Designing a nanobody against a Streptomyces pentapeptide repeat protein

A histidine, set between a proline and a tryptophan in a loop near the start of the chain, is the most distinctive residue of this site. The target is a pentapeptide repeat-containing protein from Streptomyces, and the binder is a 118-residue nanobody.

Target sequence: MSTSPAPARRPHWPHCRRGADPTTDPVGCCGIHVPGYTTCLAHLDDRGRNTYLASLTPGADIDHRGTPFTQNLLQSLLRSLRDPTTGKPHLGKAWFSRATFTGPAHFDGARFAGGALFHEATFTHDARFDSVTFSDHAEFGGGDLHGRRHVQRGDVREGRRVPRGEVRQ

Starting nanobody: EVQLVESGGGLVQPGGSLRLSCAASDYTFSRYDMGWYRQAPGKGREFVAAIYITGLTYYADSVKGRFTISRDNSKNTVYLQMNSLRAEDTAVYYCAAWSWRTDDVAYWGQGTQVTVSS

Computed backbone of the complex, before any changes:
Amino acid sequence: MSTSPAPARRPHWPHCRRGADPTTDPVGCCGIHVPGYTTCLAHLDDRGRNTYLASLTPGADIDHRGTPFTQNLLQSLLRSLRDPTTGKPHLGKAWFSRATFTGPAHFDGARFAGGALFHEATFTHDARFDSVTFSDHAEFGGGDLHGRRHVQRGDVREGRRVPRGEVRQ
Amino acid sequence: EVQLVESGGGLVQPGGSLRLSCAASDYTFSRYDMGWYRQAPGKGREFVAAIYITGLTYYADSVKGRFTISRDNSKNTVYLQMNSLRAEDTAVYYCAAWSWRTDDVAYWGQGTQVTVSS
């Protein structure tokens, strides 16, 4: 069910370009390159993806702007960042601007120790942020709002902007 | 509002080196992807190098291997080390900070001149 957003706006970062077509979609996949590769996390082969995920530890900074996440890919990413003492994801800076989430996106209980950016992210199903802690800046909105988001009434250490287009709970 | 101030430009002979600096005035500097563009006389502004918030770097093909971008978030400064300079590197060099919302450059510096004399 994942589809590229209609706008052909070129990201300013080096992007995957999977599926680019000069006539219908000259930009292709907007997912930022994984360091050392020319594709985003979603379009790495299994070996590259597993190598990247194995390199993560709780509290790591991540940048997956523009990346198309299936439910399974997101779950694998968050599992790789799980703090063993809490059983919940622990992220540093976490950039998901313009990412797309084609299934339920469950961030429940996650801790974002750095800035969390979901600007222009697209959720086609429920997005859950129950009991999430944002220790720093968090940005939402501006994305394609096909699904619902459950923005929880959790700990926000710094003021959160309410971007245009935020989905209702 | 972010102000970006470049320094380190000047006159240099071919094969020489320069290091450009771009100081930012904003406490939120670490939340911006940063980069360098350049504009030669009579030409459009062209991309040179970028450094992203995670440290990932990207270079125009014309400068790969000769230029290195880096950042020091504690000093709100981005650097461009330019080695093996050529006449075609002559340009005004601009520091840029990308908008986190729209993928457009949100802030430009005023530019610093680099002249590589033949």
């Amino acid at each position: 069910m994942s589809t590229s957003p209609a706008p052909a706006r070129r990201p300013h970062w080096p992007h995957c370009r999977r599926g680019a077509d000069p006539t219908t979609d000259p930009v292709g996949c907007c997912g930022i390159h994984v360091p050392g590769y020319t594709t985003c996390l979603a379009h790495l082969d299994d070996r590259g993806r597993n190598t990247y995920l194995a390199s993560l530890t709780p509290g790591a900074d991540i940048d997956h702007r523009g990346t198309p996440f299936t439910q399974n890919l997101l779950q694998s990413l968050l599992r790789s960042l799980r703090d063993p003492t809490t059983g919940k994801p622990h992220l540093g800076k976490a950039w998901f601007s313009r990412a797309t989430f084609t299934g339920p996106a469950h961030f429940d209980g996650a801790r974002f120790a750095g800035g969390a950016l979901f600007h222009e992210a697209t959720f086609t199903h429920d997005a859950r942020f129950d009991s999430v802690t944002f220790s720093d800046h968090a940005e939402f909105g501006g994305g394609d709002l096909h699904g619902r988001r459950h923005v929880q009434r959790g700990d926000v250490r710094e003021g959160r902007r309410v971007p245009r287009g935020e989905v209702r709970q | 509002e972010v102000q970006l101030v470049e320094s380190g430009g000047g006159l240099v002979q071919p094969g020489g080196s320069l290091r450009l600096s771009c100081a930012a005035s904003d406490y939120t500097f670490s939340r911006y992807d940063m980069g360098w563009y350049r504009q030669a006389p009579g030409k459009g502004r062209e991309f040179v190098a970028a450094i992203y918030i995670t440290g990932l770097t990207y270079y125009a093909d014309s400068v790969k291997g000769r230029f290195t971008i880096s950042r020091d978030n504690s000093k709100n400064t981005v650097y461009l080390q330019m080695n093996s300079l050529r006449a075609e590197d002559t340009a005004v060099y601009y520091c840029a900070a990308w908008s986190w919302r729209t993928d457009d450059v949100a802030y430009w510096g005023q530019g610093t001149q680099v002249t590589v004399s033949s």

All structures and outcomes here are computed, so they are plausible predictions that no measurement has verified. Numbering runs sequentially along each chain, without an antibody numbering scheme. Each variant alters the binder and is compared with its parent, the best design so far.

Does I53W, in CDR2, favour binding or disfavour it? Prediction: it disfavours it. Neither the starting design nor this variant can be placed reliably on the target, so contacts cannot explain why the larger side chain fares worse.

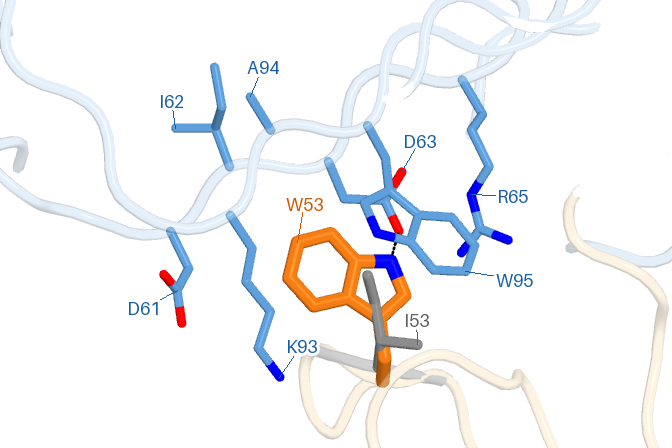
I53W, with the old side chain in gray, the new one in orange, and target residues including D63, K93 and W95 in blue. Only one of the repeated predictions is pictured each time, with dashes for its possible hydrogen bonds; the text goes by what most predictions agree on, which may be fewer bonds.

Should I53E be avoided? Prediction: yes, binding drops. A carboxylate replaces a hydrophobic side chain, but the binder's placement is still uncertain and the cause is unclear. The starting design stays.

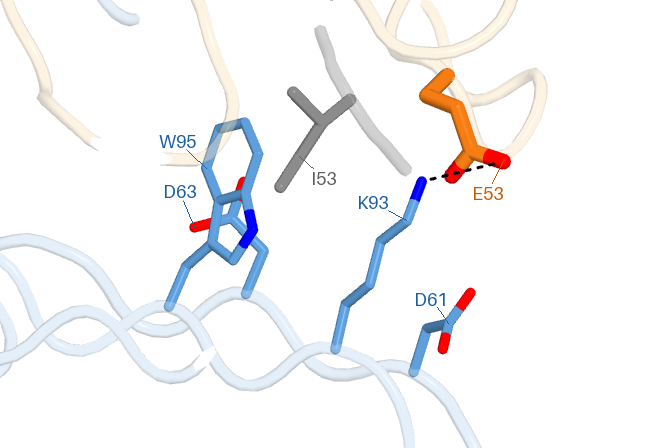
I53E with target D61, D63, K93 and W95.

Would Y52R/W100L/D103W, spanning CDR2 and CDR3, count as affinity maturation? Prediction: no, it erodes affinity. The loops become more positive and their aromatic rings are redistributed, again with no dependable structure to interpret.

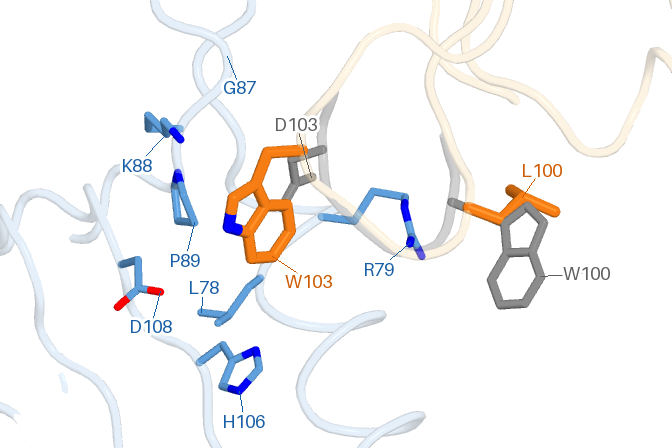
D103W and W100L with target residues including R79, K88 and H106.

Claim: the Y58N variant and the starting design bind about equally. True or false? Prediction: false; the variant binds far better. The binder now adopts a defined pose, although its N58, in CDR2, makes no lasting target contact. Perhaps the bulky tyrosine obstructs that pose. Y58N is carried forward.

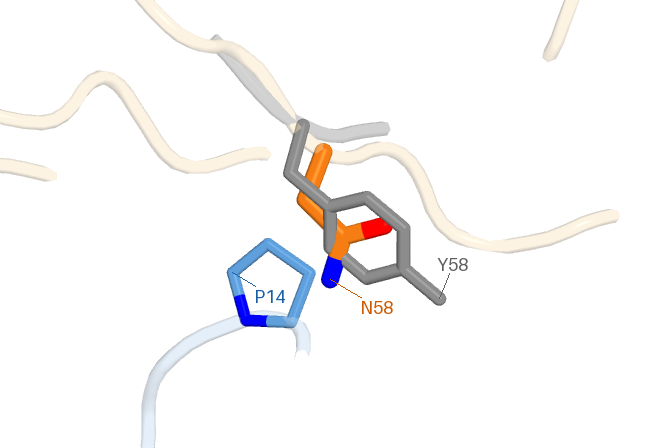
Y58N with target P14.

Does D103Q give the target a stronger partner than the best design so far? Prediction: no, a far weaker one. Binder D103 forms salt bridges with target R9 and R98, rests against P11 and hydrogen-bonds to H12, including its backbone. With neutral glutamine the defined pose disappears, which suggests that negative charge matters here.

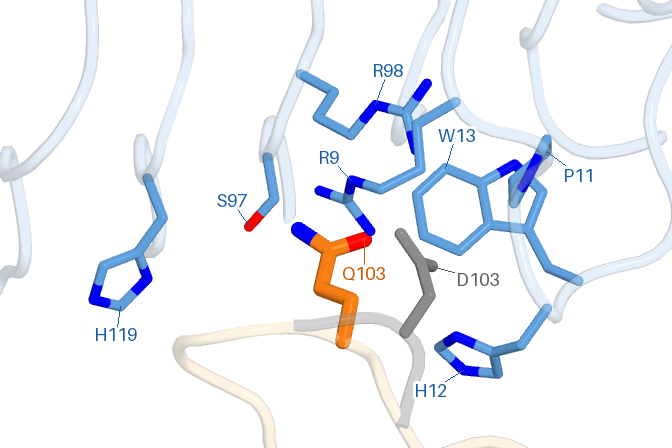
D103Q with target residues including R9, P11, H12 and R98.

Does T28Y, in CDR1, help binding or hinder it? Prediction: neither, it seems. Neither side chain keeps hold of the target, so the added ring probably has nothing to contribute. Threonine stays.

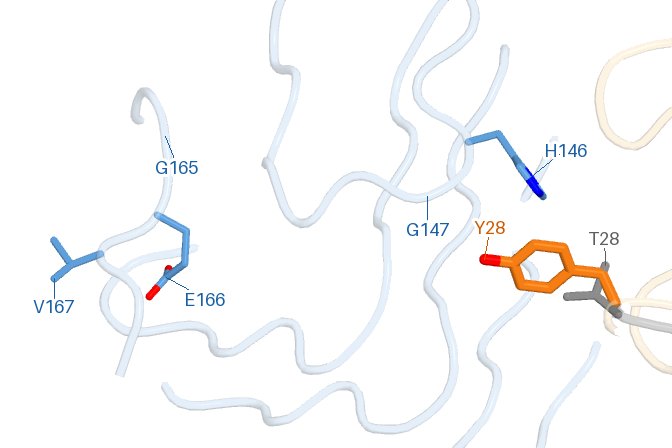
T28Y with target residues including H146, E166 and V167.

Is Y52T/W98Y/D103E a combination to avoid? Prediction: no, it boosts binding greatly. Binder Y52 lies against target W13 and P14 and hydrogen-bonds to the H12 backbone, whereas the smaller threonine only grazes the target. Binder Y98, in CDR3, meets target H12 as the tryptophan does. Binder E103 trades the aspartate's salt bridges for packing against target H12 and W13 and hydrogen bonds to W95 and S97.

The pose shifts, bringing binder A50 and N58 onto target H12, while binder R31 leaves target D136 and H137. A closer fit around the histidine may explain the gain, though this variant alone cannot divide the credit. All three substitutions are kept.

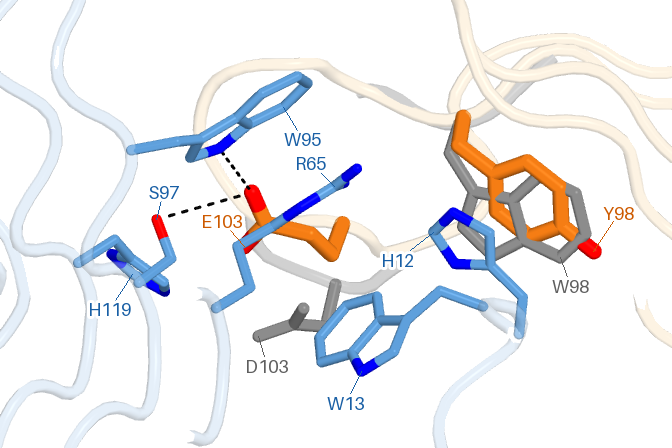
D103E and W98Y with target residues including H12, W13, W95 and S97.

Would R31S/N58D/E103D mature affinity? Prediction: no, it erodes it sharply. Binder S31, in CDR1, merely brushes target W95. Binder D58 loses asparagine's hydrogen bonds to the backbone of target H12 and W13 and pairs with R10, while binder D103 regains target R9 and R98. The added salt bridges apparently fail to repay the lost contacts, but no single substitution can be blamed.

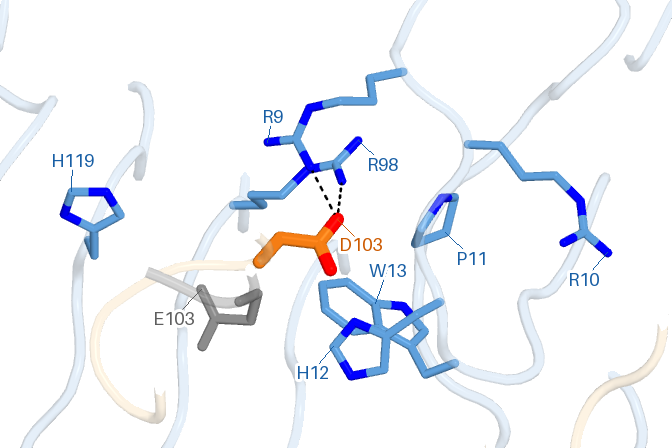
E103D with target residues including R9, H12, W13 and R98.

Claim: D33K/L56G/T57E leaves binding about the same. True or false? Prediction: false; binding is far worse. Binder D33, in CDR1, hydrogen-bonds to target H12 and pairs with R65. In CDR2, binder L56 covers target P14 and I32, while binder T57 hardly reaches the surface. The variant has no reliable pose, plausibly because lysine repels the arginine and glycine removes hydrophobic contact.

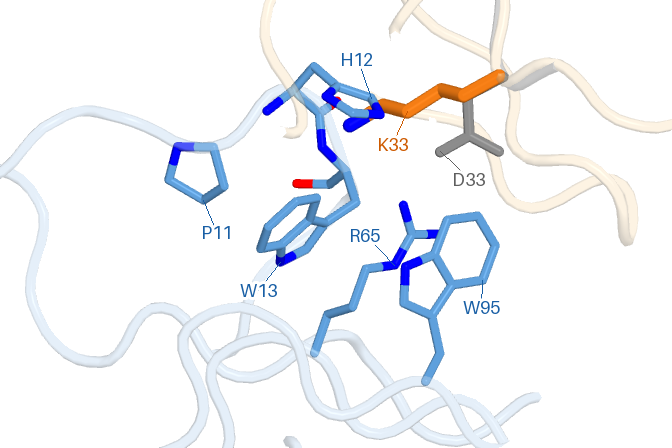
D33K with target residues including H12, R65 and W95.

Could D33Y/R101E/E103W give the target a stronger partner? Prediction: no, a much weaker one. Binder D33 and E103, both touching target H12, become bulky aromatics, and binder R101, the CDR3 salt-bridge partner of target E139, reverses charge. Any of these could explain why the binder no longer settles into place.

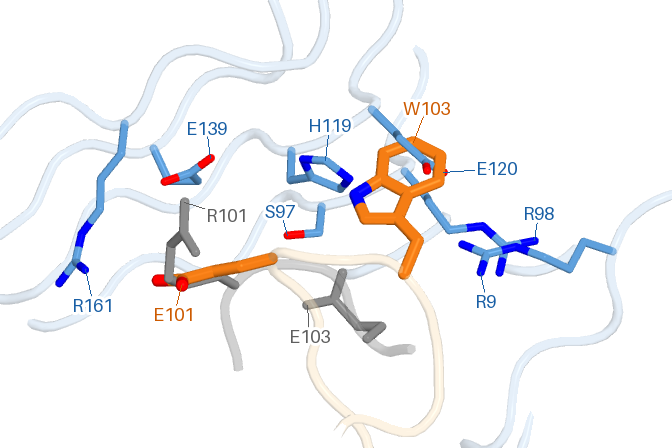
E103W and R101E with target residues including S97, R98 and E139.

Does D33E/A50L/W100F favour binding or disfavour it? Prediction: it strongly disfavours it. Binder E33 keeps target H12 and R65, and binder L50, in CDR2, still touches the histidine, but binder F100 loses tryptophan's contacts with target W95 and H137. The pose moves and binder N58 loses its backbone hydrogen bonds. Longer side chains may crowd the histidine, although their effect is not isolated.

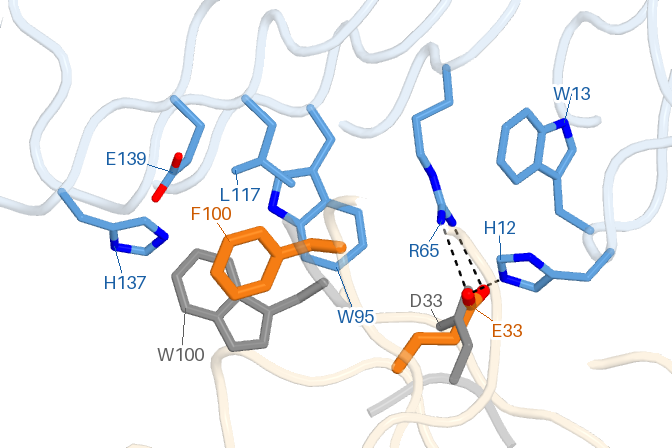
D33E and W100F with target residues including H12, R65, W95 and L117.

Should the reversion T52Y be avoided? Prediction: yes, binding drops steeply. Tyrosine recovers its packing against target W13 and P14 and its hydrogen bond to the H12 backbone. However, the pose shifts, binder N58 loses its own bond to that backbone, and binder D33 and A50 stop packing against the histidine. Threonine therefore matters, probably because it leaves room for its neighbours.

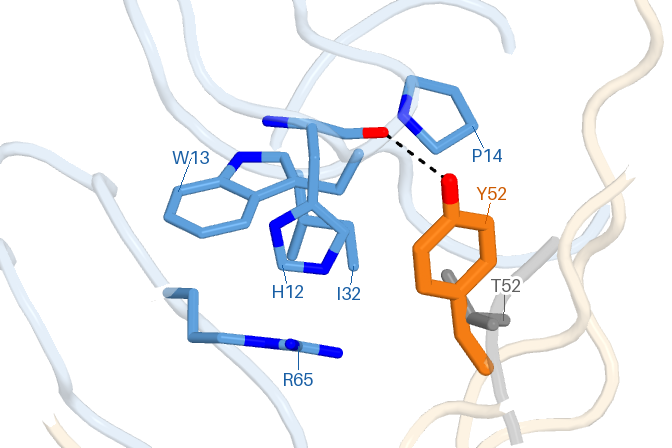
T52Y with target residues including H12, W13 and P14.

Is L56Y an affinity-maturing substitution? Prediction: no, it erodes affinity severely. Leucine contacts target P14 and I32, whereas tyrosine keeps P14, exchanges I32 for P35 and shifts the pose. A compact aliphatic side chain seems to fit this hydrophobic patch better than a long ring with a polar tip.

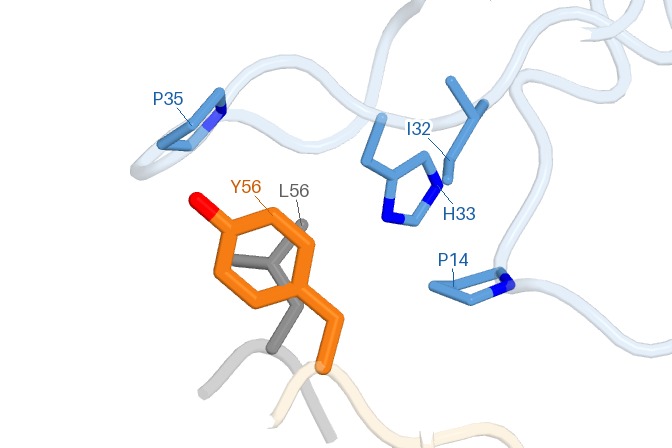
L56Y with target P14, I32, H33 and P35.

Claim: the D33Y/T57F/R101W variant and the best design so far bind about equally. True or false? Prediction: false; the variant binds far worse. Aromatics replace a marginal threonine and the salt-bridge partners of target R65 and E139, and no trustworthy pose remains. Extra hydrophobic surface apparently cannot stand in for those charge pairs.

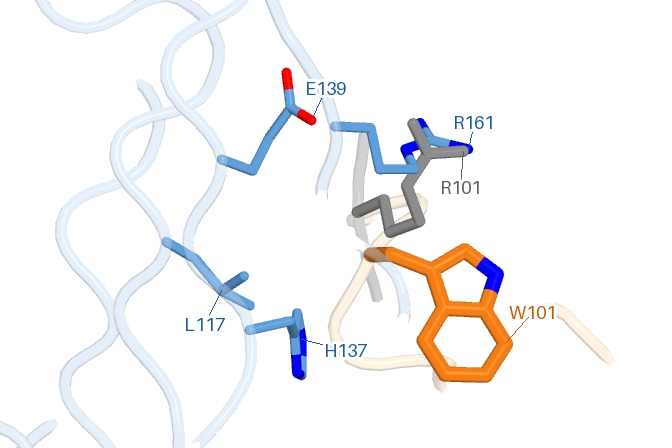
R101W with target L117, H137, E139 and R161.

Does D33Y alone give the target a stronger partner? Prediction: no, a far weaker one. Replacing the aspartate that links target H12 and R65 leaves the pose undefined, probably through lost charge, added bulk or both. This could be enough to explain both earlier variants containing D33Y, so they say little about their other substitutions.

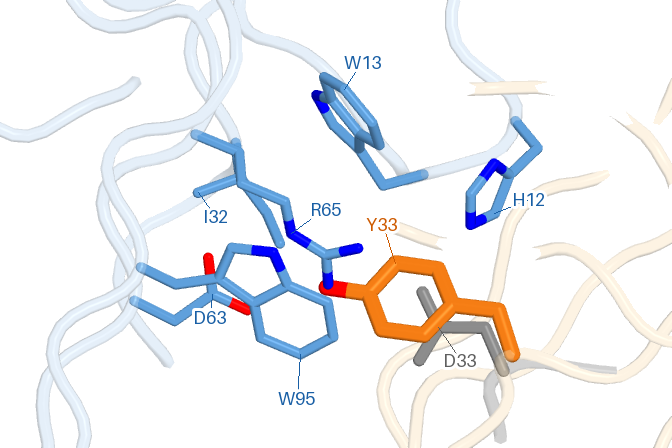
D33Y with target residues including H12, W13 and R65.

Does R31N/I53W/W100P favour binding or disfavour it? Prediction: it favours it. Binder R31 has no stable partner, whereas asparagine hydrogen-bonds to target K93. Binder I53 touches only target W95, while tryptophan spreads across D61, I62, D63, K93 and W95 and hydrogen-bonds to D63. Binder P100 retains target W95 but gives up L117 and H137, and binder E103 gains a salt bridge with target R98.

The broad indole contact is a plausible contributor, but I53W alone makes the starting design worse, so any benefit seems to depend on the surrounding residues. All three substitutions are carried forward.

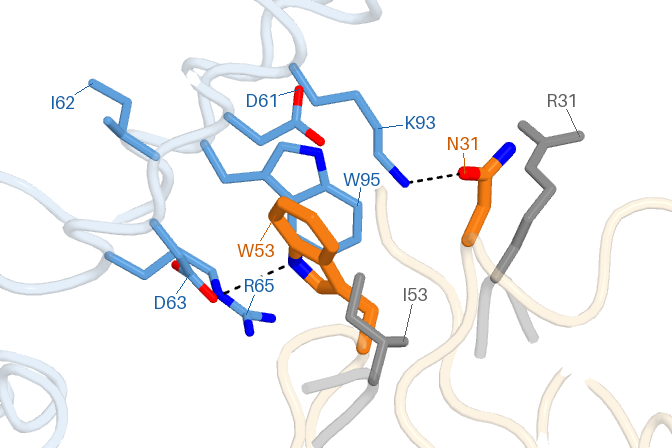
I53W and R31N with target residues including D61, D63, K93 and W95.

Should W53F/L56K/N58D be avoided? Prediction: yes, binding drops greatly. Phenylalanine cannot donate tryptophan's hydrogen bond to target D63, lysine brings charge to the patch around target P14 and I32, and aspartate lacks the amide that bonds to the target H12 backbone. Each may contribute to the loss of a clear pose, and none is kept.

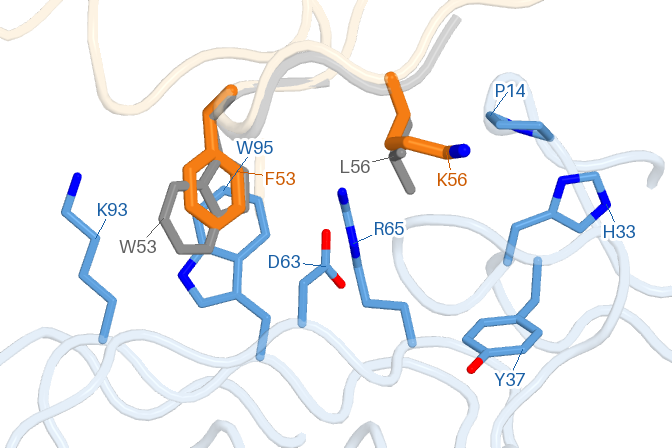
W53F and L56K with target residues including P14, H33, D63 and W95.

The best design overall is R31N/Y52T/I53W/Y58N/W98Y/W100P/D103E. It is predicted to bind far better than the starting nanobody, and its interface is modelled with confidence.

Final sequence: EVQLVESGGGLVQPGGSLRLSCAASDYTFSNYDMGWYRQAPGKGREFVAAITWTGLTNYADSVKGRFTISRDNSKNTVYLQMNSLRAEDTAVYYCAAYSPRTEDVAYWGQGTQVTVSS

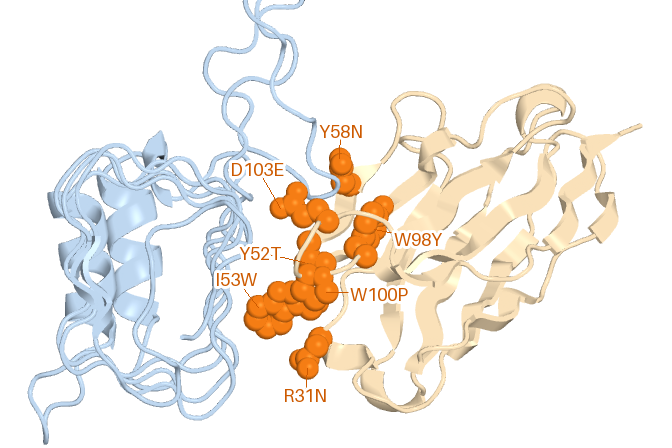
The final complex, with the target in pale blue, the binder in pale orange and side chains that differ from the start as orange spheres.

What does this target want from a binder? The predictions favour a close fit around target H12, built from binder D33, a small A50, an aromatic Y98 and an N58 amide that reaches the target backbone, with a small T52 leaving room. They also favour matched charges: binder D33 with target R65, an acid at binder 103 with target R9 and R98, and binder R101 with target E139, although that arginine is never varied alone.

Around this core, they favour leucine at binder 56 against target P14 and I32. Binder N31, W53 and P100 are favoured as a set, supplying hydrogen bonds and ring packing around target D63, K93 and W95. The clearest things to avoid are tyrosine at binder 33, 52, 56 or 58 and loss of the negative charge at binder 103. A side chain that gains contacts of its own can still lower predicted affinity if it displaces its neighbours from the histidine.